Minibinder design against an Actinomyces PqqD family chaperone

The target was a lasso peptide biosynthesis chaperone of the PqqD family, from Actinomyces. The sequence used may be one domain of the protein.

Target sequence: MANKKAAPLRVQTDYGEVALAPKSGKYWHLNSTAAQILDELQSGGDARSATDALVATYGISAEQASRDVASTIASLHREGLV

Its site combined an exposed strand edge, several aromatic side chains and a neighbouring helical surface. The binder was a 73-residue miniprotein with an N-terminal loop, a short strand and two helices.

Starting design: NEELFELDEPGPNIMPIPEAIKRFKKMIRIWKKLLKKSDLSPEMREELEEALKMAQNTLKVYEKAAKLQKEAQ

Predicted structure:
Amino acid sequence: MANKKAAPLRVQTDYGEVALAPKSGKYWHLNSTAAQILDELQSGGDARSATDALVATYGISAEQASRDVASTIASLHREGLV
Amino acid sequence: NEELFELDEPGPNIMPIPEAIKRFKKMIRIWKKLLKKSDLSPEMREELEEALKMAQNTLKVYEKAAKLQKEAQ
Repeated sequence: MANKKAAPLRVQTDYGEVALAPKSGKYWHLNSTAAQILDELQSGGDARSATDALVATYGISAEQASRDVASTIASLHREGLV
Repeated sequence: NEELFELDEPGPNIMPIPEAIKRFKKMIRIWKKLLKKSDLSPEMREELEEALKMAQNTLKVYEKAAKLQKEAQ
């Protein structure tokens, strides 16, 4: 059985996404970077694959992408979006 | 488009919807002022008008989300 929590409701906008954290009932703005990281996690990826995706999309260093990914995953977890 | 948004107010990758609404309203106000100044090239004017339309559409979605959140509390 897949160990998946109830996925947050996500609505795309022209400037990122709105995501509903199901337990708190709070809505969050996700910019394009956060949305990409969340997509990767929901597709079975991890911090490493999300880092690689940001490097590919934005051309930033792996070190910078890794820090941004780690910070964003922590925020997503803290707010109930993963 | 992301460069415009990041240049004005770079913020965290996620934020509560009420804060996002505040930032989008400020950005829309600034862009409307810029459009009223007459010194834009036709290409820049078209790009800014499109960005403004996209931001207004996004704000509408965010305001609906904020309303739903408040009603659920």

All structures and outcomes described here were computed, and none was measured.

At the start, the binder's strand paired with the target's edge from Tyr27 to Asn31, while its helices lay against target Thr13, Tyr15, Val18, Tyr27 and His29. A script chose the swaps, all in the binder, three at a time, so explanations are inferences and no swap was tested alone.

1. The first variant carried Ala51Tyr, Ala65Pro and Gln69Glu in the second helix. Ala51's backbone had hydrogen-bonded to target Tyr15, Ala65 had touched target Tyr27, and Gln69 had met target Lys26 and bonded to the Tyr27 backbone. It underperformed the starting design badly in silico, with no reliable placement. Proline may have distorted the helix, and glutamate cannot donate a hydrogen bond as glutamine does.

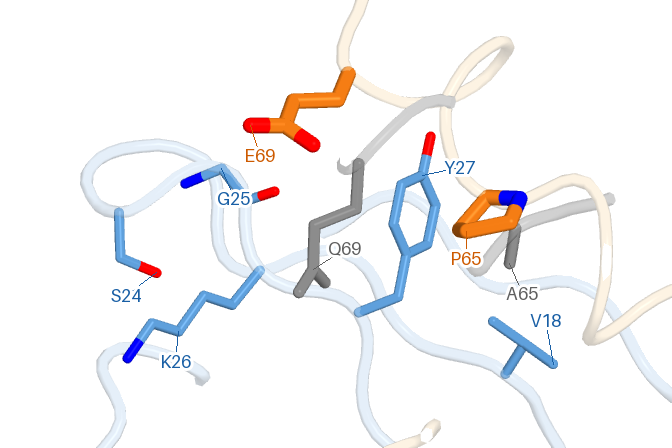
Gln69Glu and Ala65Pro near target Lys26 and Tyr27, overlaid on the earlier pose, with old side chains gray, new ones orange and target residues blue. Only one of the repeated predictions is pictured each time, with dashes for its possible hydrogen bonds; some don't hold up in repeat predictions, and the text doesn't count them.

2. Glu2Gly, Pro16Ala and Phe24Gln changed a residue without lasting contact, a proline against target Trp28 and a ring against target Tyr15. The variant came out far behind in the prediction, and its position was uncertain. Removing nonpolar surface beside both target aromatics was a plausible cause.

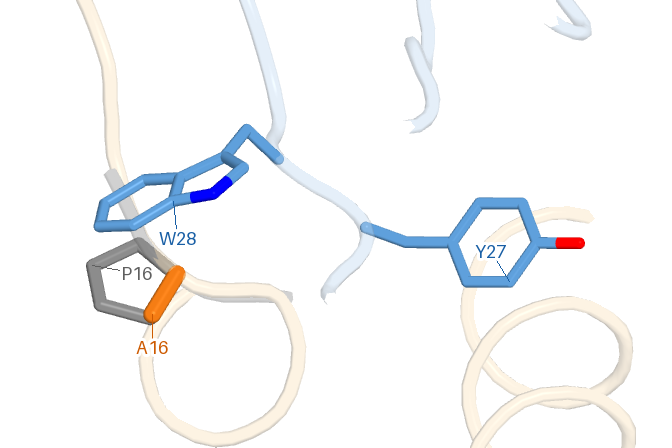
Pro16Ala beside target Tyr27 and Trp28.

3. Next came Ile17Phe, Tyr62Met and Gln69Phe. Ile17 had nestled among target Val18, Tyr27, Trp28 and His29, Tyr62 had touched target Val18 and bonded to His29, and Gln69 had bonded to the target Tyr27 backbone. The combination was predicted to be severely damaging and gave no dependable complex. Neither methionine nor phenylalanine could be expected to replace the side-chain hydrogen bonds.

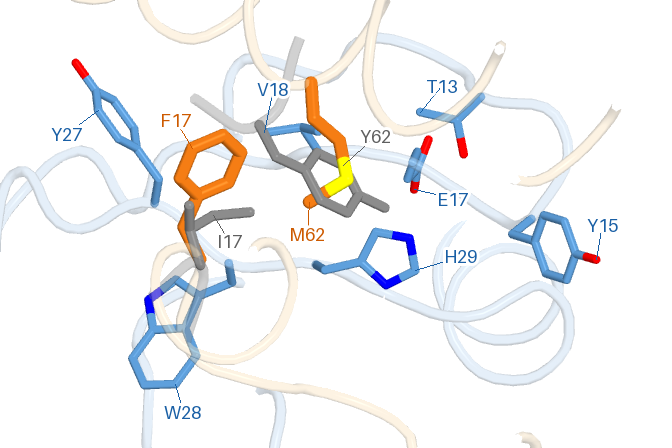
Ile17Phe and Tyr62Met near target Val18, Tyr27 and His29.

4. This variant combined Asn13His, Met15Lys and Ala51Leu. Asn13 had hydrogen-bonded to target Asn31, Asp68 and Thr72, Met15 had paired with and rested against target His29, and Ala51 had bonded to target Tyr15. It underperformed in silico. His13 kept only the Asn31 contacts, as binder Gly11 gained a bond to that residue and Pro12 reached target Thr33 and Ala34. Leu51 kept its backbone bond. Lys15 stayed paired but no longer leaned on target His29, possibly a costly loss.

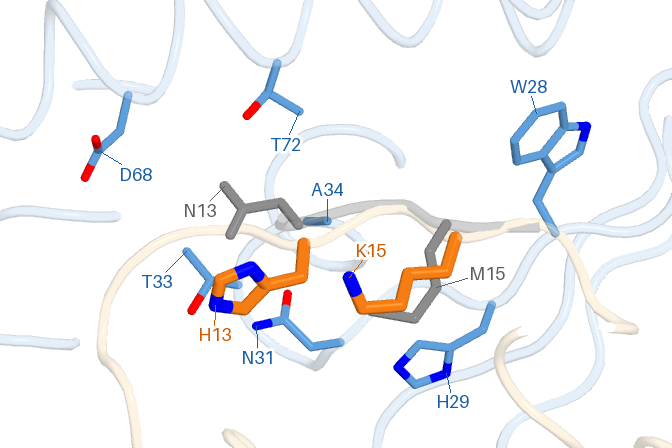
Asn13His and Met15Lys near target His29, Asn31, Asp68 and Thr72.

5. Ile17Trp, Tyr62Ser and Ala65Leu altered residues that had surrounded target Val18, Tyr27 and His29. The variant came out behind in the prediction. Trp17 retained isoleucine's partners and Leu65 added target Val18, but Ser62 made no lasting contact, and binder Met15, Thr58 and Leu68 each lost one. Serine was probably too short to stand in for tyrosine.

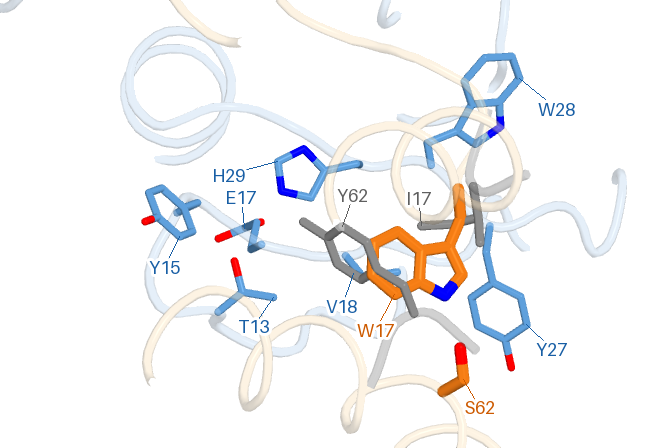
Ile17Trp and Tyr62Ser near target Val18, Tyr27 and His29.

6. The swaps were Asn13Leu, Met54Lys and Val61Ile. Asn13 had bonded to target Asn31, Asp68 and Thr72, Met54 had touched target Asp14 and Tyr15, and Val61 had met target Thr13. The variant outperformed the starting design in silico and became the best design so far. Leu13 kept the backbone bonds to target Asn31, while binder Gly11 bonded there too and Pro12 settled against target Thr33 and Ala34. Variant 4 had shown the same loop shift, so that alone did not ensure a gain. Lys54 touched only target Asp14, where its positive charge may have helped, and Ile61 stayed on target Thr13.

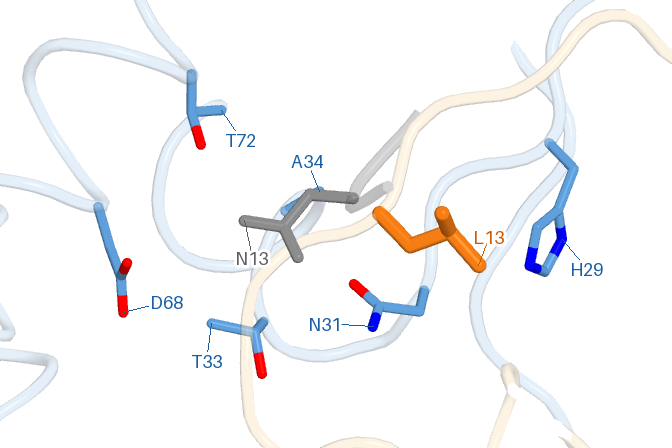
Asn13Leu near target Asn31, Thr33, Asp68 and Thr72.

7. Pro10Lys, Ala20Pro and Leu68Phe replaced a loop residue without steady contact and residues touching target His29 and Tyr27, respectively. The set was predicted to be tolerated, about level with variant 6, and was not carried forward. Lys10 stayed free, Pro20 only grazed target His29, and binder Ile17 lost some contacts. Phe68 still met target Tyr27, suggesting that another large nonpolar group could serve there.

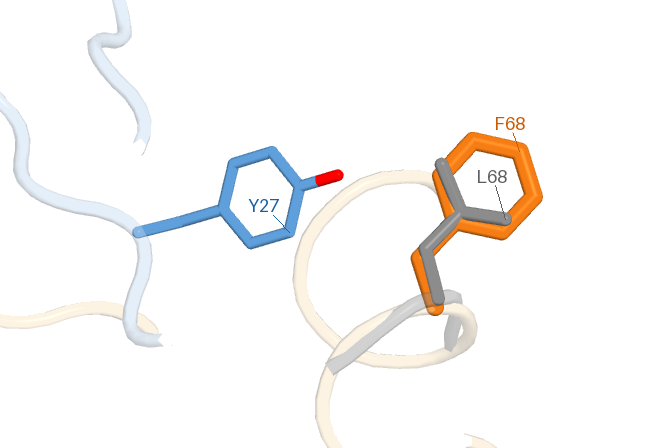
Leu68Phe beside target Tyr27.

8. In Glu9Lys, Ile17Thr and Met27Gln, the old residues had brushed target Asn31, filled the space by target Val18 and Tyr27, and touched target Tyr15, respectively. The variant fell far behind in the prediction and could not be placed reliably. Polar replacements probably suited the two nonpolar contacts poorly.

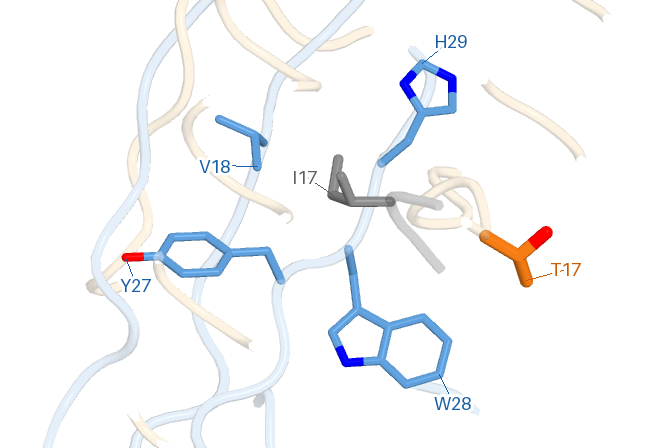
Ile17Thr near target Val18, Tyr27, Trp28 and His29, overlaid on the earlier pose.

9. Ile14His, Thr58Tyr and Leu68Val followed. Ile14 had sat among target Trp28, Leu30 and Leu76, Thr58 against target Thr13 and Tyr15, and Leu68 against target Tyr27. In silico the variant underperformed by a wide margin, with no trustworthy pose. Histidine may have been too polar for that hydrophobic patch, or tyrosine too bulky at position 58.

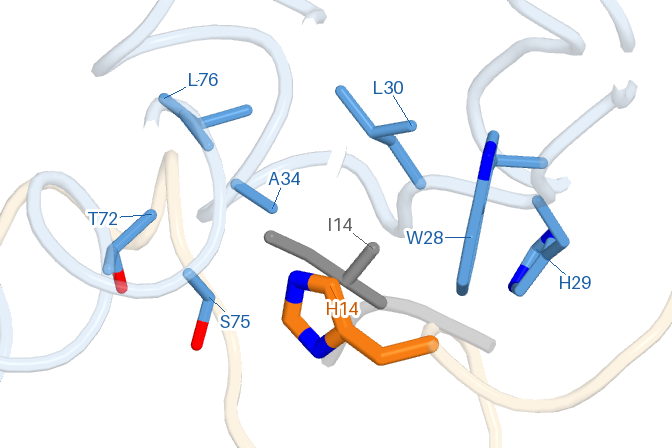
Ile14His near target Trp28, Leu30 and Leu76, overlaid on the earlier pose.

10. This variant carried Pro12Tyr, Ala51Ser and Ile61Val. Pro12 had nestled among target Thr33, Ala34, Ile37, Asp68 and Thr72, Ala51 had bonded to target Tyr15, and Ile61 had touched target Thr13. The swaps were predicted to be damaging. Ser51 and Val61 kept their contacts, but Tyr12 only skimmed target His29 and Asn31, and binder Gly11 lost its bond to Asn31. The pocket apparently suited proline's compact ring better.

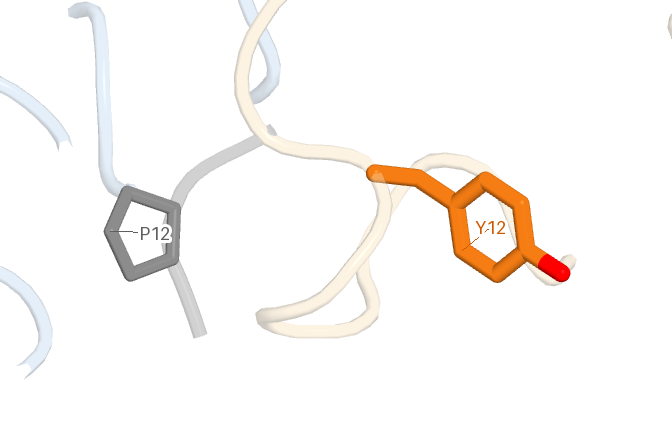
Pro12Tyr, with the old binder overlaid on the new pose.

11. Ile17Ala, Trp31Asp and Ala55Met changed the isoleucine beside target Val18 and His29, a tryptophan grazing target Tyr15 and an alanine resting on that tyrosine. The variant came out far behind in the prediction. Ala17 held only target Tyr27, Asp31 had no lasting contact, and Met55 stayed on target Tyr15. Alanine probably left a cavity, and losing tryptophan may have loosened the binder's fold.

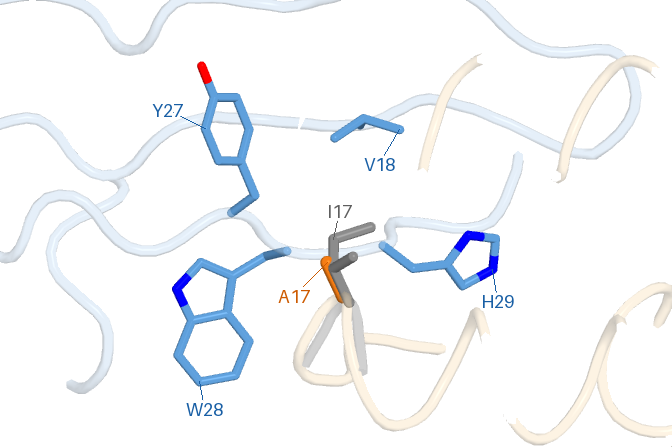
Ile17Ala near target Val18, Tyr27, Trp28 and His29.

12. Leu13Asn, Pro16Lys and Ile17Glu altered residues that had followed the target's edge at Asn31, Trp28 and Tyr27, respectively. The combination was predicted to be highly damaging, and no pose could be trusted. Asn13 had been compatible with the starting pose, so the new charges beside target aromatics were likelier causes.

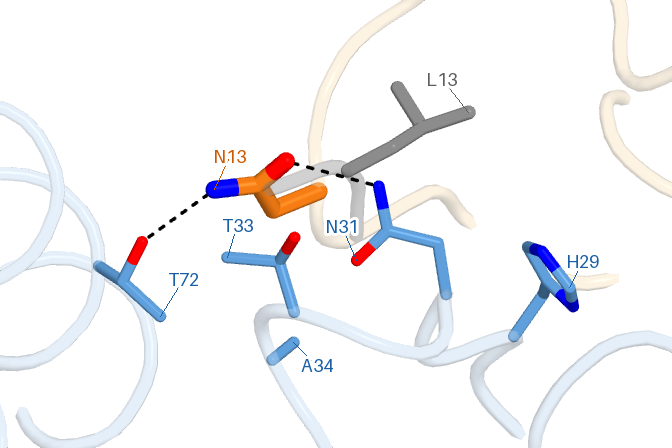
Leu13Asn near target Asn31, Thr33 and Thr72.

13. The swaps were Pro12Ile, Lys54Gln and Gln69Val. The old residues had contacted the target's pocket around Ala34, its Asp14, and its Lys26 and Tyr27, respectively. The variant underperformed heavily in silico and found no clear position. It gave up a rigid loop residue, a charge and a hydrogen-bonding amide, any of which could have mattered.

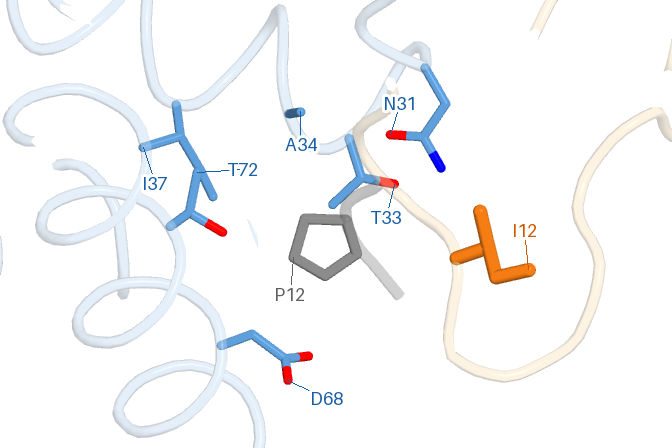
Pro12Ile near target Thr33, Ala34, Ile37 and Thr72, overlaid on the earlier pose.

14. Leu7Tyr, Ile17Leu and Gln69Asp came next. Leu7 had lacked a steady partner, Ile17 had spanned target Val18 and Tyr27 through His29, and Gln69 had held target Lys26 and Tyr27. The prediction put this variant far behind. Tyr7 reached target Ile60 and bonded to Asp68, but binder Pro12 lost much of its pocket. Leu17 lost target Trp28 and His29, hinting that shape mattered as well as hydrophobicity. Asp69 touched target Tyr27 without the hydrogen bond.

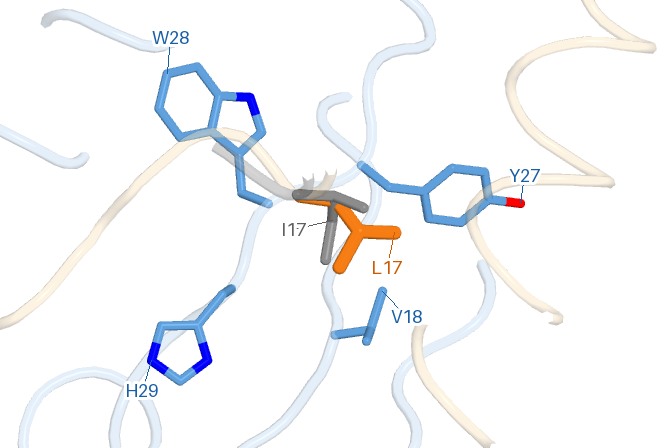
Ile17Leu near target Val18, Tyr27, Trp28 and His29.

15. Met15Gln, Ala20Ile and Leu68Gln replaced two residues touching target His29 and one touching target Tyr27. The variant underperformed greatly in silico. Gln15 kept only its backbone pairing, Ile20 still met target His29, and Gln68 added a bond to target Tyr27. Binder Ala51 lost its bond to target Tyr15. The extra polar bond apparently did not offset the losses.

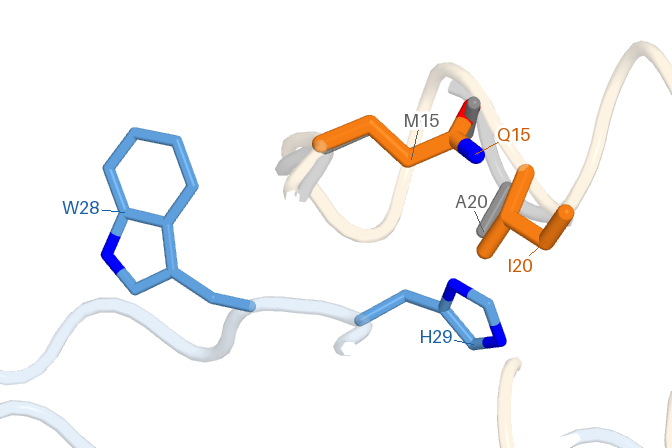
Met15Gln and Ala20Ile beside target Trp28 and His29.

16. Ala51Tyr, Lys54Tyr and Ala55Met enlarged residues that had faced target Asp14 and Tyr15. They were predicted to be very damaging. Tyr51 lost the backbone bond and scarcely reached target Tyr15, while Tyr54 touched both target residues and Met55 stayed on Tyr15. Crowding, or removing the positive charge beside the aspartate, may have been responsible.

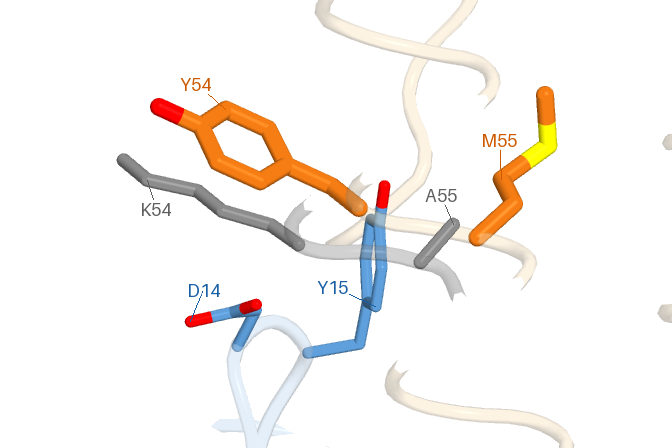
Lys54Tyr and Ala55Met beside target Asp14 and Tyr15.

17. This variant combined Ile14Gln, Met15Leu and Gln69Val. Ile14 had touched target Trp28, Leu30 and Leu76, Met15 target His29, and Gln69 target Lys26 and Tyr27. It came out far behind in the prediction. Leu15 preserved methionine's contacts, whereas Gln14 exchanged target Trp28 for a bond to target Glu79, and Val69 lost target Lys26 and the bond to Tyr27. An amide probably fitted poorly among the target's leucines.

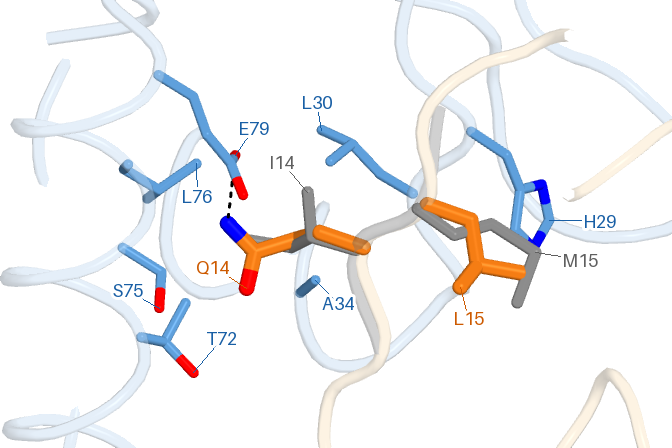
Ile14Gln and Met15Leu near target His29, Leu30, Leu76 and Glu79.

18. The swaps were Glu9Ser, Gly11His and Pro42Gly. Glu9 had brushed target Asn31, Gly11's backbone had bonded to it, and Pro42 had no lasting contact. The variant outperformed variant 6 by a wide margin in silico and became the best design so far. Ser9 made a backbone bond to target Thr33, His11 kept the bond to Asn31, and Gly42 stayed clear. Binder Leu4 now reached target His29, and Phe5 and Leu7 reached target Tyr15, although binder Ala20 lost target His29. The repositioned loop plausibly helped by covering more aromatic surface.

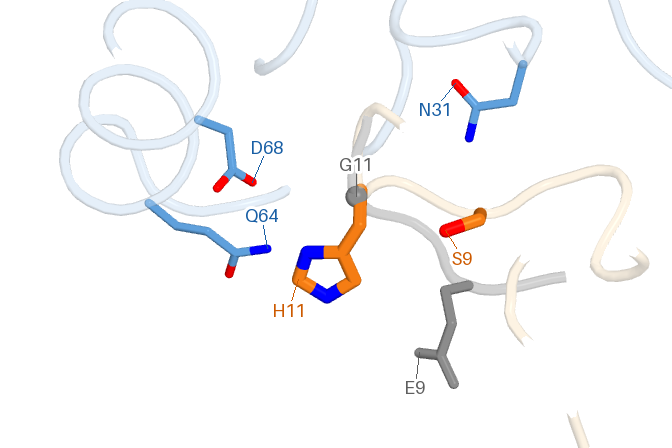
Gly11His and Glu9Ser near target Asn31, Gln64 and Asp68.

19. Glu19Asp, Ser38Gly and Glu46Lys changed residues with no steady target partner. The variant underperformed the best design so far in silico. The new residues had no such partner either, so the contacts did not explain the result.

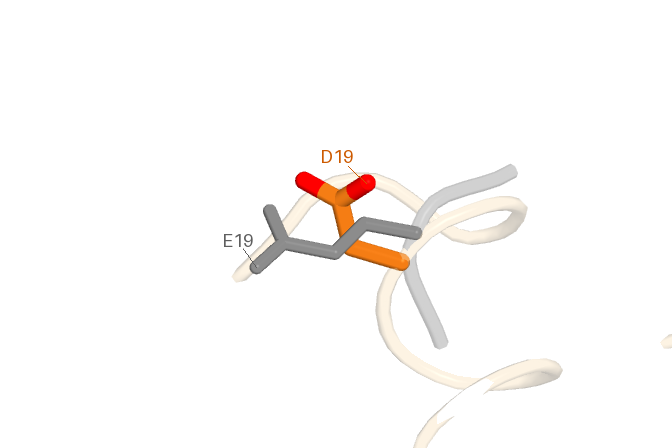
Glu19Asp in the binder's first helix.

Variant 18 was the best overall, far ahead of the start in the prediction and with a confidently modelled interface. It carried Glu9Ser, Gly11His, Asn13Leu, Pro42Gly, Met54Lys and Val61Ile.

Final design: NEELFELDSPHPLIMPIPEAIKRFKKMIRIWKKLLKKSDLSGEMREELEEALKKAQNTLKIYEKAAKLQKEAQ

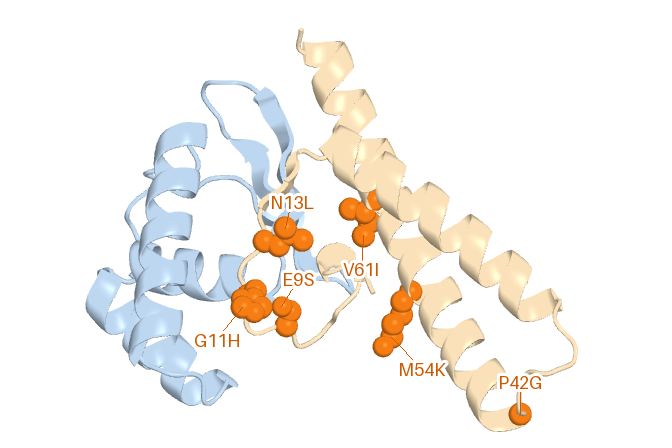
The final complex, with the target pale blue, the binder pale orange and side chains that differ from the start as orange spheres.

The predictions favored a binder that paired its backbone with target Tyr27, His29 and Asn31 and covered the neighbouring surface with well-fitting nonpolar side chains. These were Pro12 in the target's pocket around Ala34, Ile14 against target Trp28, Leu30 and Leu76, Met15 on target His29, Pro16 on target Trp28, and Ile17 between target Val18 and the strand edge. Every variant replacing Pro12, Ile14, Met15, Pro16 or Ile17 fell behind, though always with other swaps present.

On the binder's second helix, the predictions favored small residues at 51 and 55 by target Tyr15, lysine at 54 by target Asp14, and a large nonpolar group at 68 by target Tyr27. They also favored keeping Tyr62 and Gln69, which hydrogen-bonded to target His29 and the Tyr27 backbone. The binder's N-terminal loop offered room for gains when it held target Asn31 and Thr33 through its backbone and laid hydrophobic residues over target Tyr15 and His29. The changes to avoid, on these predictions, were polar or charged groups at binder positions 14 to 17, extra bulk at 51 and 55, and loss of the amide at 69.